# Side-chain replacements in a minibinder against a BAR domain-containing protein

A lone arginine stood out among the largely nonpolar helical residues of the target site, on a BAR domain-containing protein from Amniota. The binder was a 76-residue, three-helix minibinder.

Target sequence: MFNPLIYDLKPHYSAMSKSAVKISSDLLSNPLCEQEPSFLEMVTAFDTAMKRMDSFNQEKVNQIQKTVIEPLKKCIPGQEHF

Starting binder: NKRIKRLLRKLKRKVRRLKKSPSSDSVELIADVLRAAAEGLKALIEAIPDLSEKTVESVEETIEDINKIADAILSA

A model of the two together, with the target as the first chain:
Amino acid sequence: MFNPLIYDLKPHYSAMSKSAVKISSDLLSNPLCEQEPSFLEMVTAFDTAMKRMDSFNQEKVNQIQKTVIEPLKKCIPGQEHF
Amino acid sequence: NKRIKRLLRKLKRKVRRLKKSPSSDSVELIADVLRAAAEGLKALIEAIPDLSEKTVESVEETIEDINKIADAILSA
């Protein structure tokens, strides 16, 4: 009945978002950002892409939450005992 | 560096496309930007002499993570 892949997707997207934030932070704190304008431009492009991906993933998670998970909470036979 | 400039120009075009694209096919474009950024970062650290080992390792680890994200996006 429940698709375990759907439940696993939520933590997966959160982990990707956490990784993206760490990557951005590590790159922006790198001395090359001040020394090489090209480095900063590549970091900025990465940040833009990941923010766009975060928006896309958040919308997908909201859709799954609204259309799948919330309705399933109303009728989860036998699983609420765990 | 000529190679770095070409990679940056390509990257900027992909980012501009990504910002203009509203929509449902953005995932492939996102992956394109990520790979182009990773390619640019790698070319840059290869072109700069005397970078500390710590700096190179940090950027190389980041490049690997970026490419993993791009691959995961396209596999989804």

That arginine, R52, initially hydrogen-bonded to binder S26 and to the backbone of binder L18, S21 and P22. Each round altered the incumbent, the best design so far, and was compared with it. All structures and binding outcomes were computer predictions, not measurements.

## Round 1: L to F at position 51

Replacing L with F at position 51 decreased predicted affinity. This loop leucine had only grazed target L32, which did little to explain the loss. The variant could not be placed reliably, and the starting design remained the incumbent.

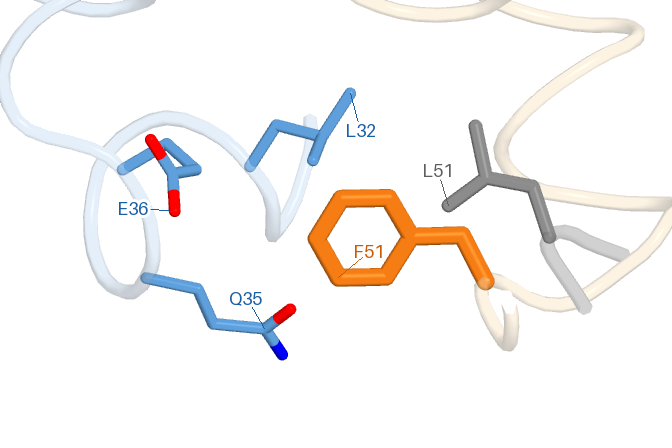
L to F at position 51 near target L32, Q35 and E36, with the old side chain gray, the new one orange and target residues blue. Dashes in these pictures mark polar contacts in a single prediction; the text follows the consensus of the predictions, so the two can differ.

## Round 2: I to R at position 73

I to R at position 73, in helix 3, gave a poorer predicted binder and was dropped. Isoleucine had rested against target M53, whereas the arginine variant had no dependable placement. A charge probably suited this nonpolar contact badly.

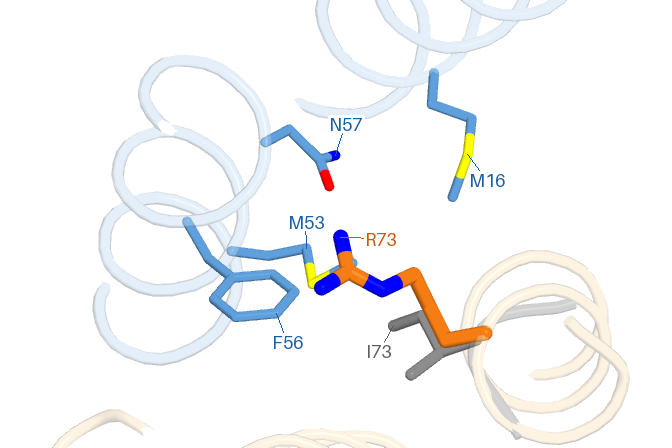
I to R at position 73, with target M16, M53, F56 and N57.

## Round 3: L to K at position 8

With L to K at position 8, the modelled interaction got stronger. The helix 1 leucine had lain against target S38, E41 and M42. Lysine hydrogen-bonded to S38 and formed a salt bridge with E41, while binder K12 lost its own bridge to E41. Better pairing with this polar patch probably explained the gain, and the variant became the incumbent.

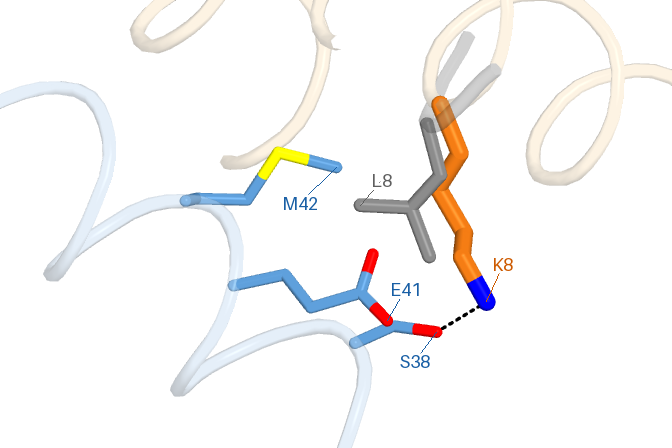
L to K at position 8, beside target S38, E41 and M42.

## Round 4: L to S at position 41

L to S at position 41 was computed to be strongly unfavorable and was discarded. Leucine in helix 2 had covered target F39 and M42, which a small, polar serine probably could not do. No reliable complex emerged.

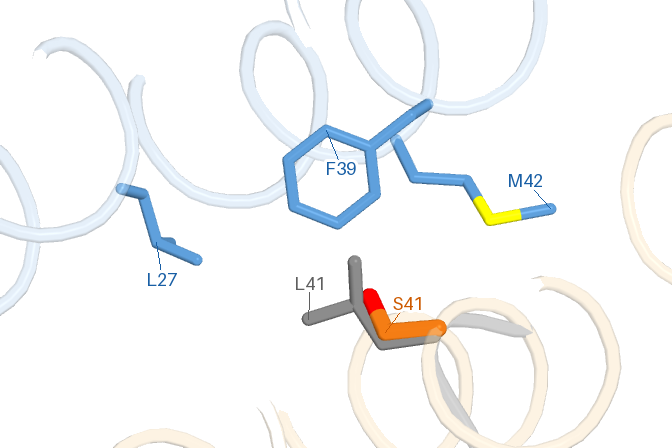
L to S at position 41, with target L27, F39 and M42.

## Round 5: T to H at position 55

Changing T to H at position 55 made the design far less likely to bind, by the model. Threonine in helix 3 had sat against target L32, and the larger polar ring may have fitted poorly there. The variant's placement was uncertain, and threonine stayed.

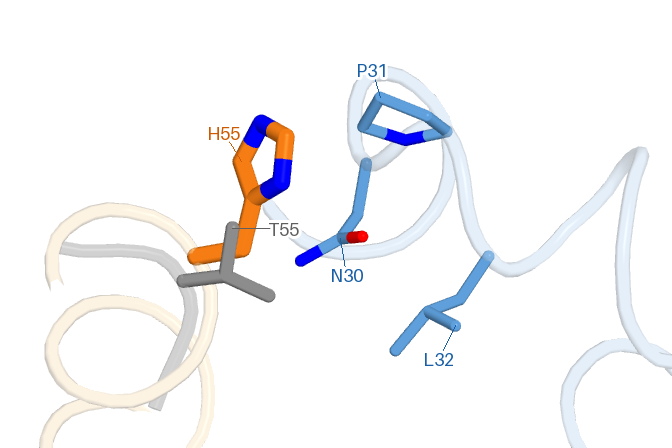
T to H at position 55, near target N30, P31 and L32.

## Round 6: L to M at position 34

Predicted affinity increased with L to M at position 34, which was carried forward. In helix 2, methionine preserved leucine's contacts with target F46 and A49 but exchanged M50 for M53. Binder I69 likewise shifted from M50 to M53, I73 reached target F56, and S26 stopped packing against R52. The flexible, unbranched chain may have let this hydrophobic core settle better.

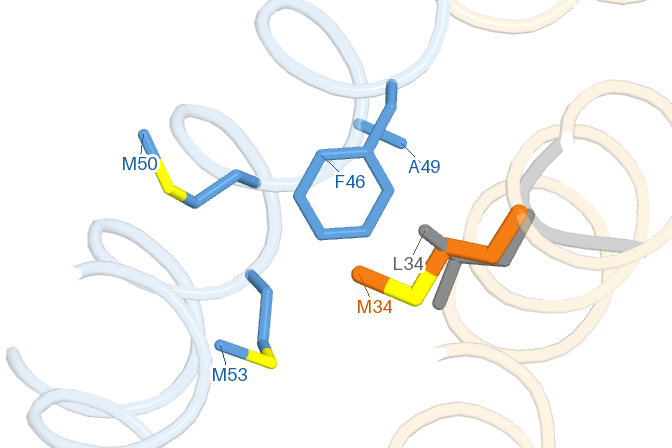
L to M at position 34, among target F46, A49, M50 and M53.

## Round 7: I to D at position 30

The replacement of I with D at position 30 greatly weakened the modelled interaction and was rejected. The helix 2 isoleucine had nestled among target A49, R52 and M53, and the variant lacked a trustworthy placement. Despite the nearby arginine, burying a carboxylate was probably too costly.

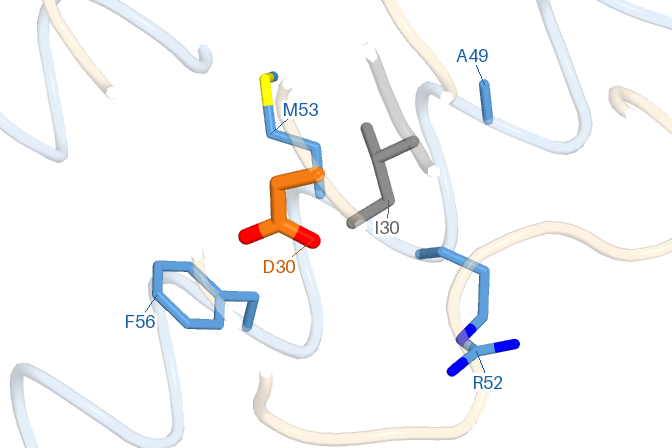
I to D at position 30, with target A49, R52, M53 and F56.

## Round 8: I to L at position 4

I to L at position 4 left predicted affinity essentially unchanged, and the incumbent stood. This helix 1 residue merely brushed the target, at S38 before and M42 afterward, consistent with a peripheral role. Binder L18 also picked up target T48.

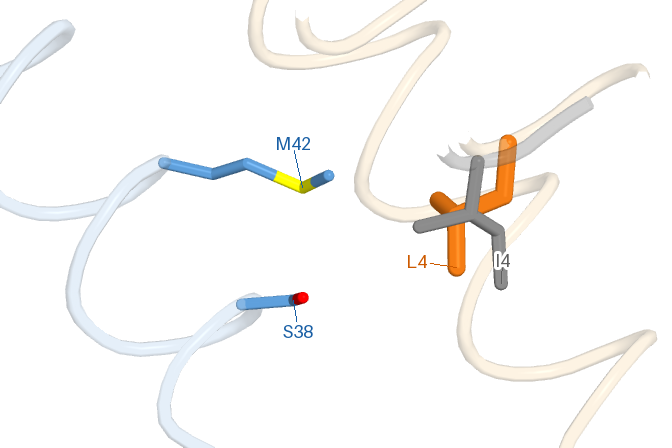
I to L at position 4, near target S38 and M42.

## Round 9: K to E at position 8

K to E at position 8 produced a much poorer predicted binder, so lysine was retained. It had bonded to target S38 and E41, whereas glutamate would be expected to repel E41. The model found no convincing arrangement for the variant.

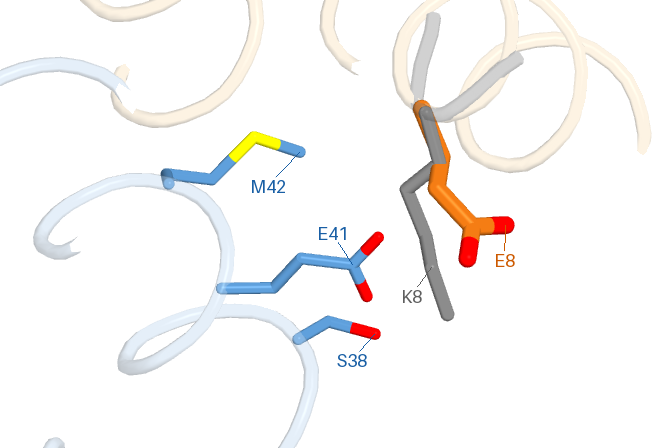
K to E at position 8, beside target S38, E41 and M42.

## Round 10: I to M at position 66

After I to M at position 66, predicted affinity decreased sharply, and the variant was set aside. Isoleucine in helix 3 had contacted target I23 and F46. Methionine met M16 and F46 with the binder docked differently, suggesting that the branched shape had helped hold the earlier arrangement.

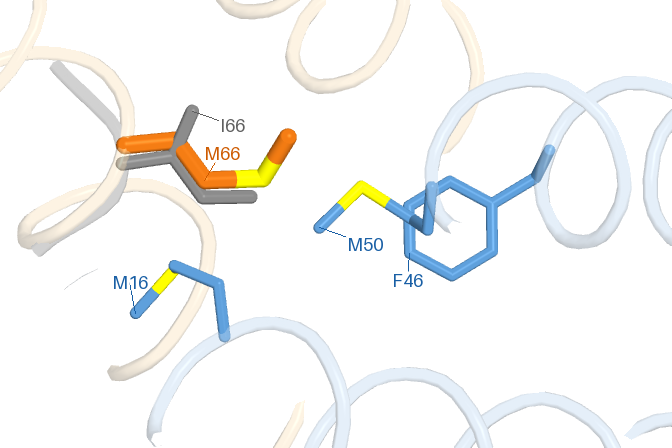
I to M at position 66, with target M16, F46 and M50.

## Round 11: L to W at position 11

L to W at position 11 was highly unfavorable in the calculation and was not kept. The helix 1 leucine had fitted against target M42 and A45, where an indole ring was probably too bulky. The variant could not be docked with any certainty.

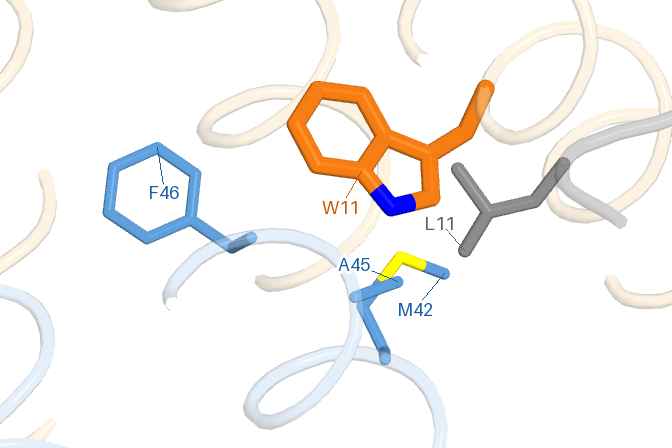
L to W at position 11, near target M42, A45 and F46.

## Round 12: K to M at position 19

K to M at position 19 yielded a better predicted binder and a new incumbent. Lysine in helix 1 had touched target T48, and methionine reached R52 as well. Removing a positive charge near that arginine may have helped. Elsewhere, binder S23 replaced V27 against target F56, while L18 lost its backbone hydrogen bond to R52 and I30 its contact with it.

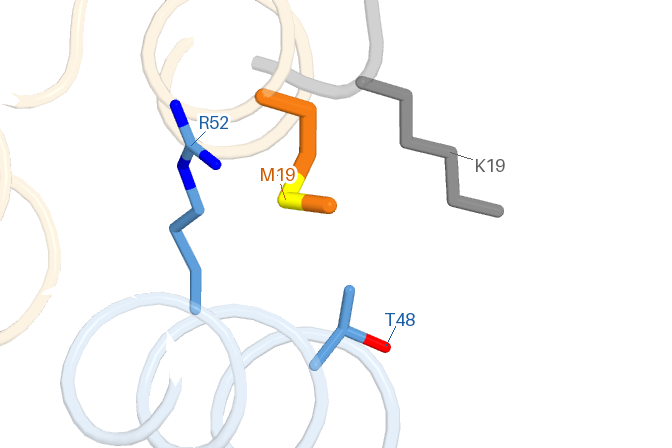
K to M at position 19, beside target T48 and R52.

## Round 13: T to D at position 55

The modelled interaction became much weaker with T to D at position 55, and threonine again stayed. Its contact with target L32 vanished, aspartate found no lasting partner, and the binder docked differently. Like histidine, aspartate lacked the methyl group that probably suited threonine to L32.

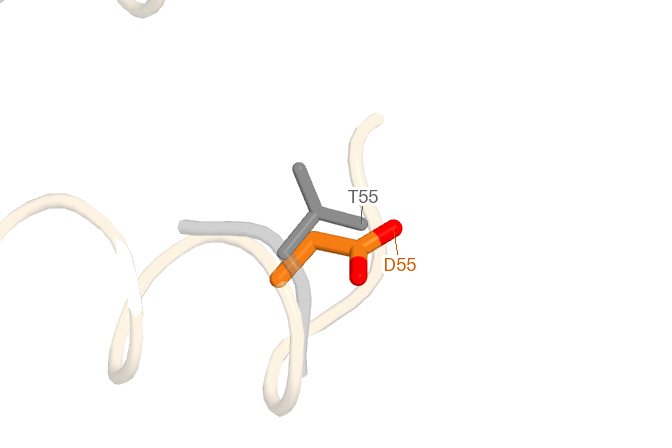
T to D at position 55, with no target residue close enough to be drawn.

## Round 14: K to Y at position 68

By the model, K to Y at position 68 made binding far less likely, leaving the incumbent in place. The helix 3 lysine had made no persistent target contact, and tyrosine only skimmed target N3 and L5 in an altered binding arrangement. These contacts did not explain so large a loss.

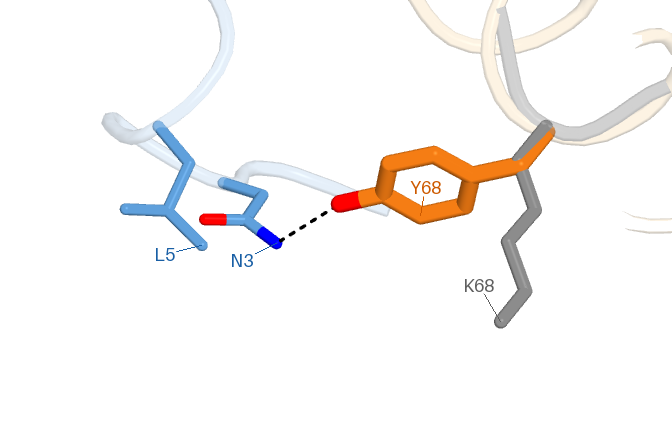
K to Y at position 68, near target N3 and L5.

## Round 15: T to A at position 62 and I to L at position 73

Together, T to A at position 62 and I to L at position 73 increased predicted affinity, and both helix 3 replacements were adopted. Alanine maintained threonine's contact with target L27. Isoleucine had by then touched only target M16, whereas leucine also reached M53 and F56. Binder L18 regained its hydrogen bond to R52 and V27 returned to F56, although M19 left R52. Fuller hydrophobic coverage may have helped, but neither replacement was tested alone.

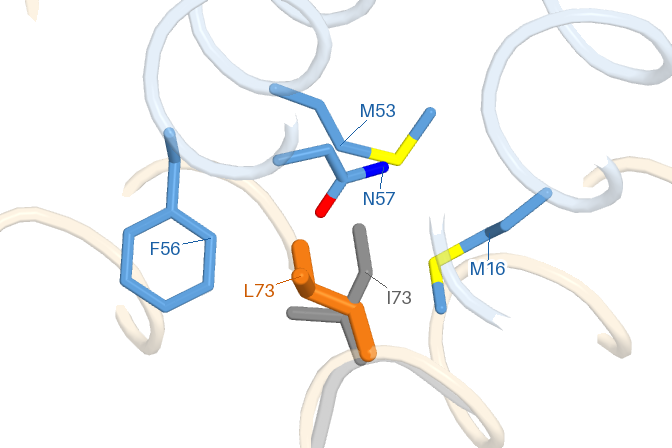
I to L at position 73, with target M16, M53, F56 and N57.

## Round 16: K to F at position 8 and I to F at position 69

Combining K to F at position 8 with I to F at position 69 was computed to be very unfavorable, and neither was kept. Phenylalanine could not reproduce lysine's bonds to target S38 and E41. In helix 3, it may also have crowded target S19, A20 and M53, which I69 had contacted. No credible complex resulted, and the two effects could not be separated.

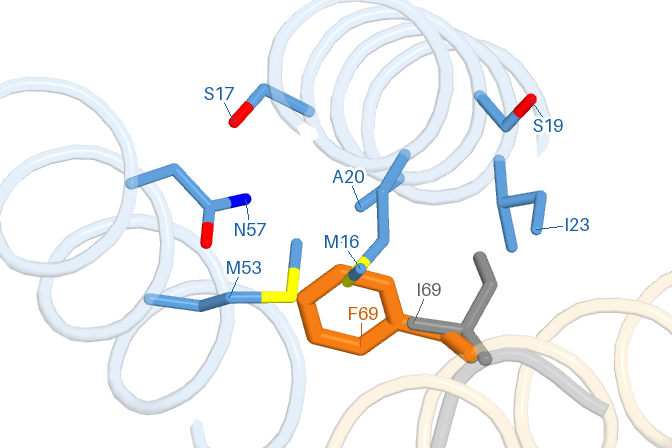
I to F at position 69, among target M16, S19, A20, I23 and M53.

## The resulting design

The round 15 variant was the best overall, carrying K8, M19, M34, A62 and L73. It was a far better predicted binder than the starting design, and its interface was modelled with confidence.

Final binder: NKRIKRLKRKLKRKVRRLMKSPSSDSVELIADVMRAAAEGLKALIEAIPDLSEKTVESVEEAIEDINKIADALLSA

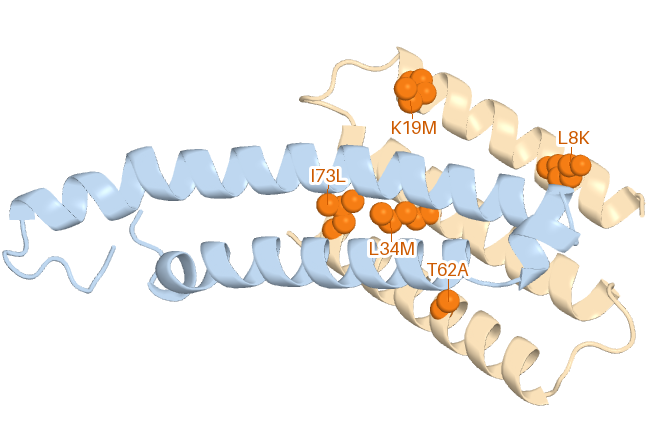
The final complex, with the target pale blue, the binder pale orange and side chains that differ from the start shown as orange spheres.

## What the predictions favored

The predictions favored an aliphatic core fitted closely to the target's helices. Binder L11 and L41 covered target M42, with L41 also on F39. Binder I30 and M34 met A49 and M53, I66 lay against I23 and F46, and I69 and L73 extended the surface toward S19, M16 and F56.

At the margins, the model preferred lysine at binder position 8, paired with target S38 and E41, and threonine at 55, against L32. Target R52 was held by hydrogen bonds from binder S26 and the L18 backbone, and nearby position 19 did better with methionine than lysine.

The replacements to avoid, by these predictions, were charged or small polar residues in the hydrophobic contacts at 30, 41 and 73, an acid at 8, and histidine or aspartate at 55. Aromatic rings fared badly at 11, 51 and 68, and at 8 and 69 together. Methionine was favorable at 34 but unfavorable at 66, so side-chain shape appeared to matter alongside hydrophobicity.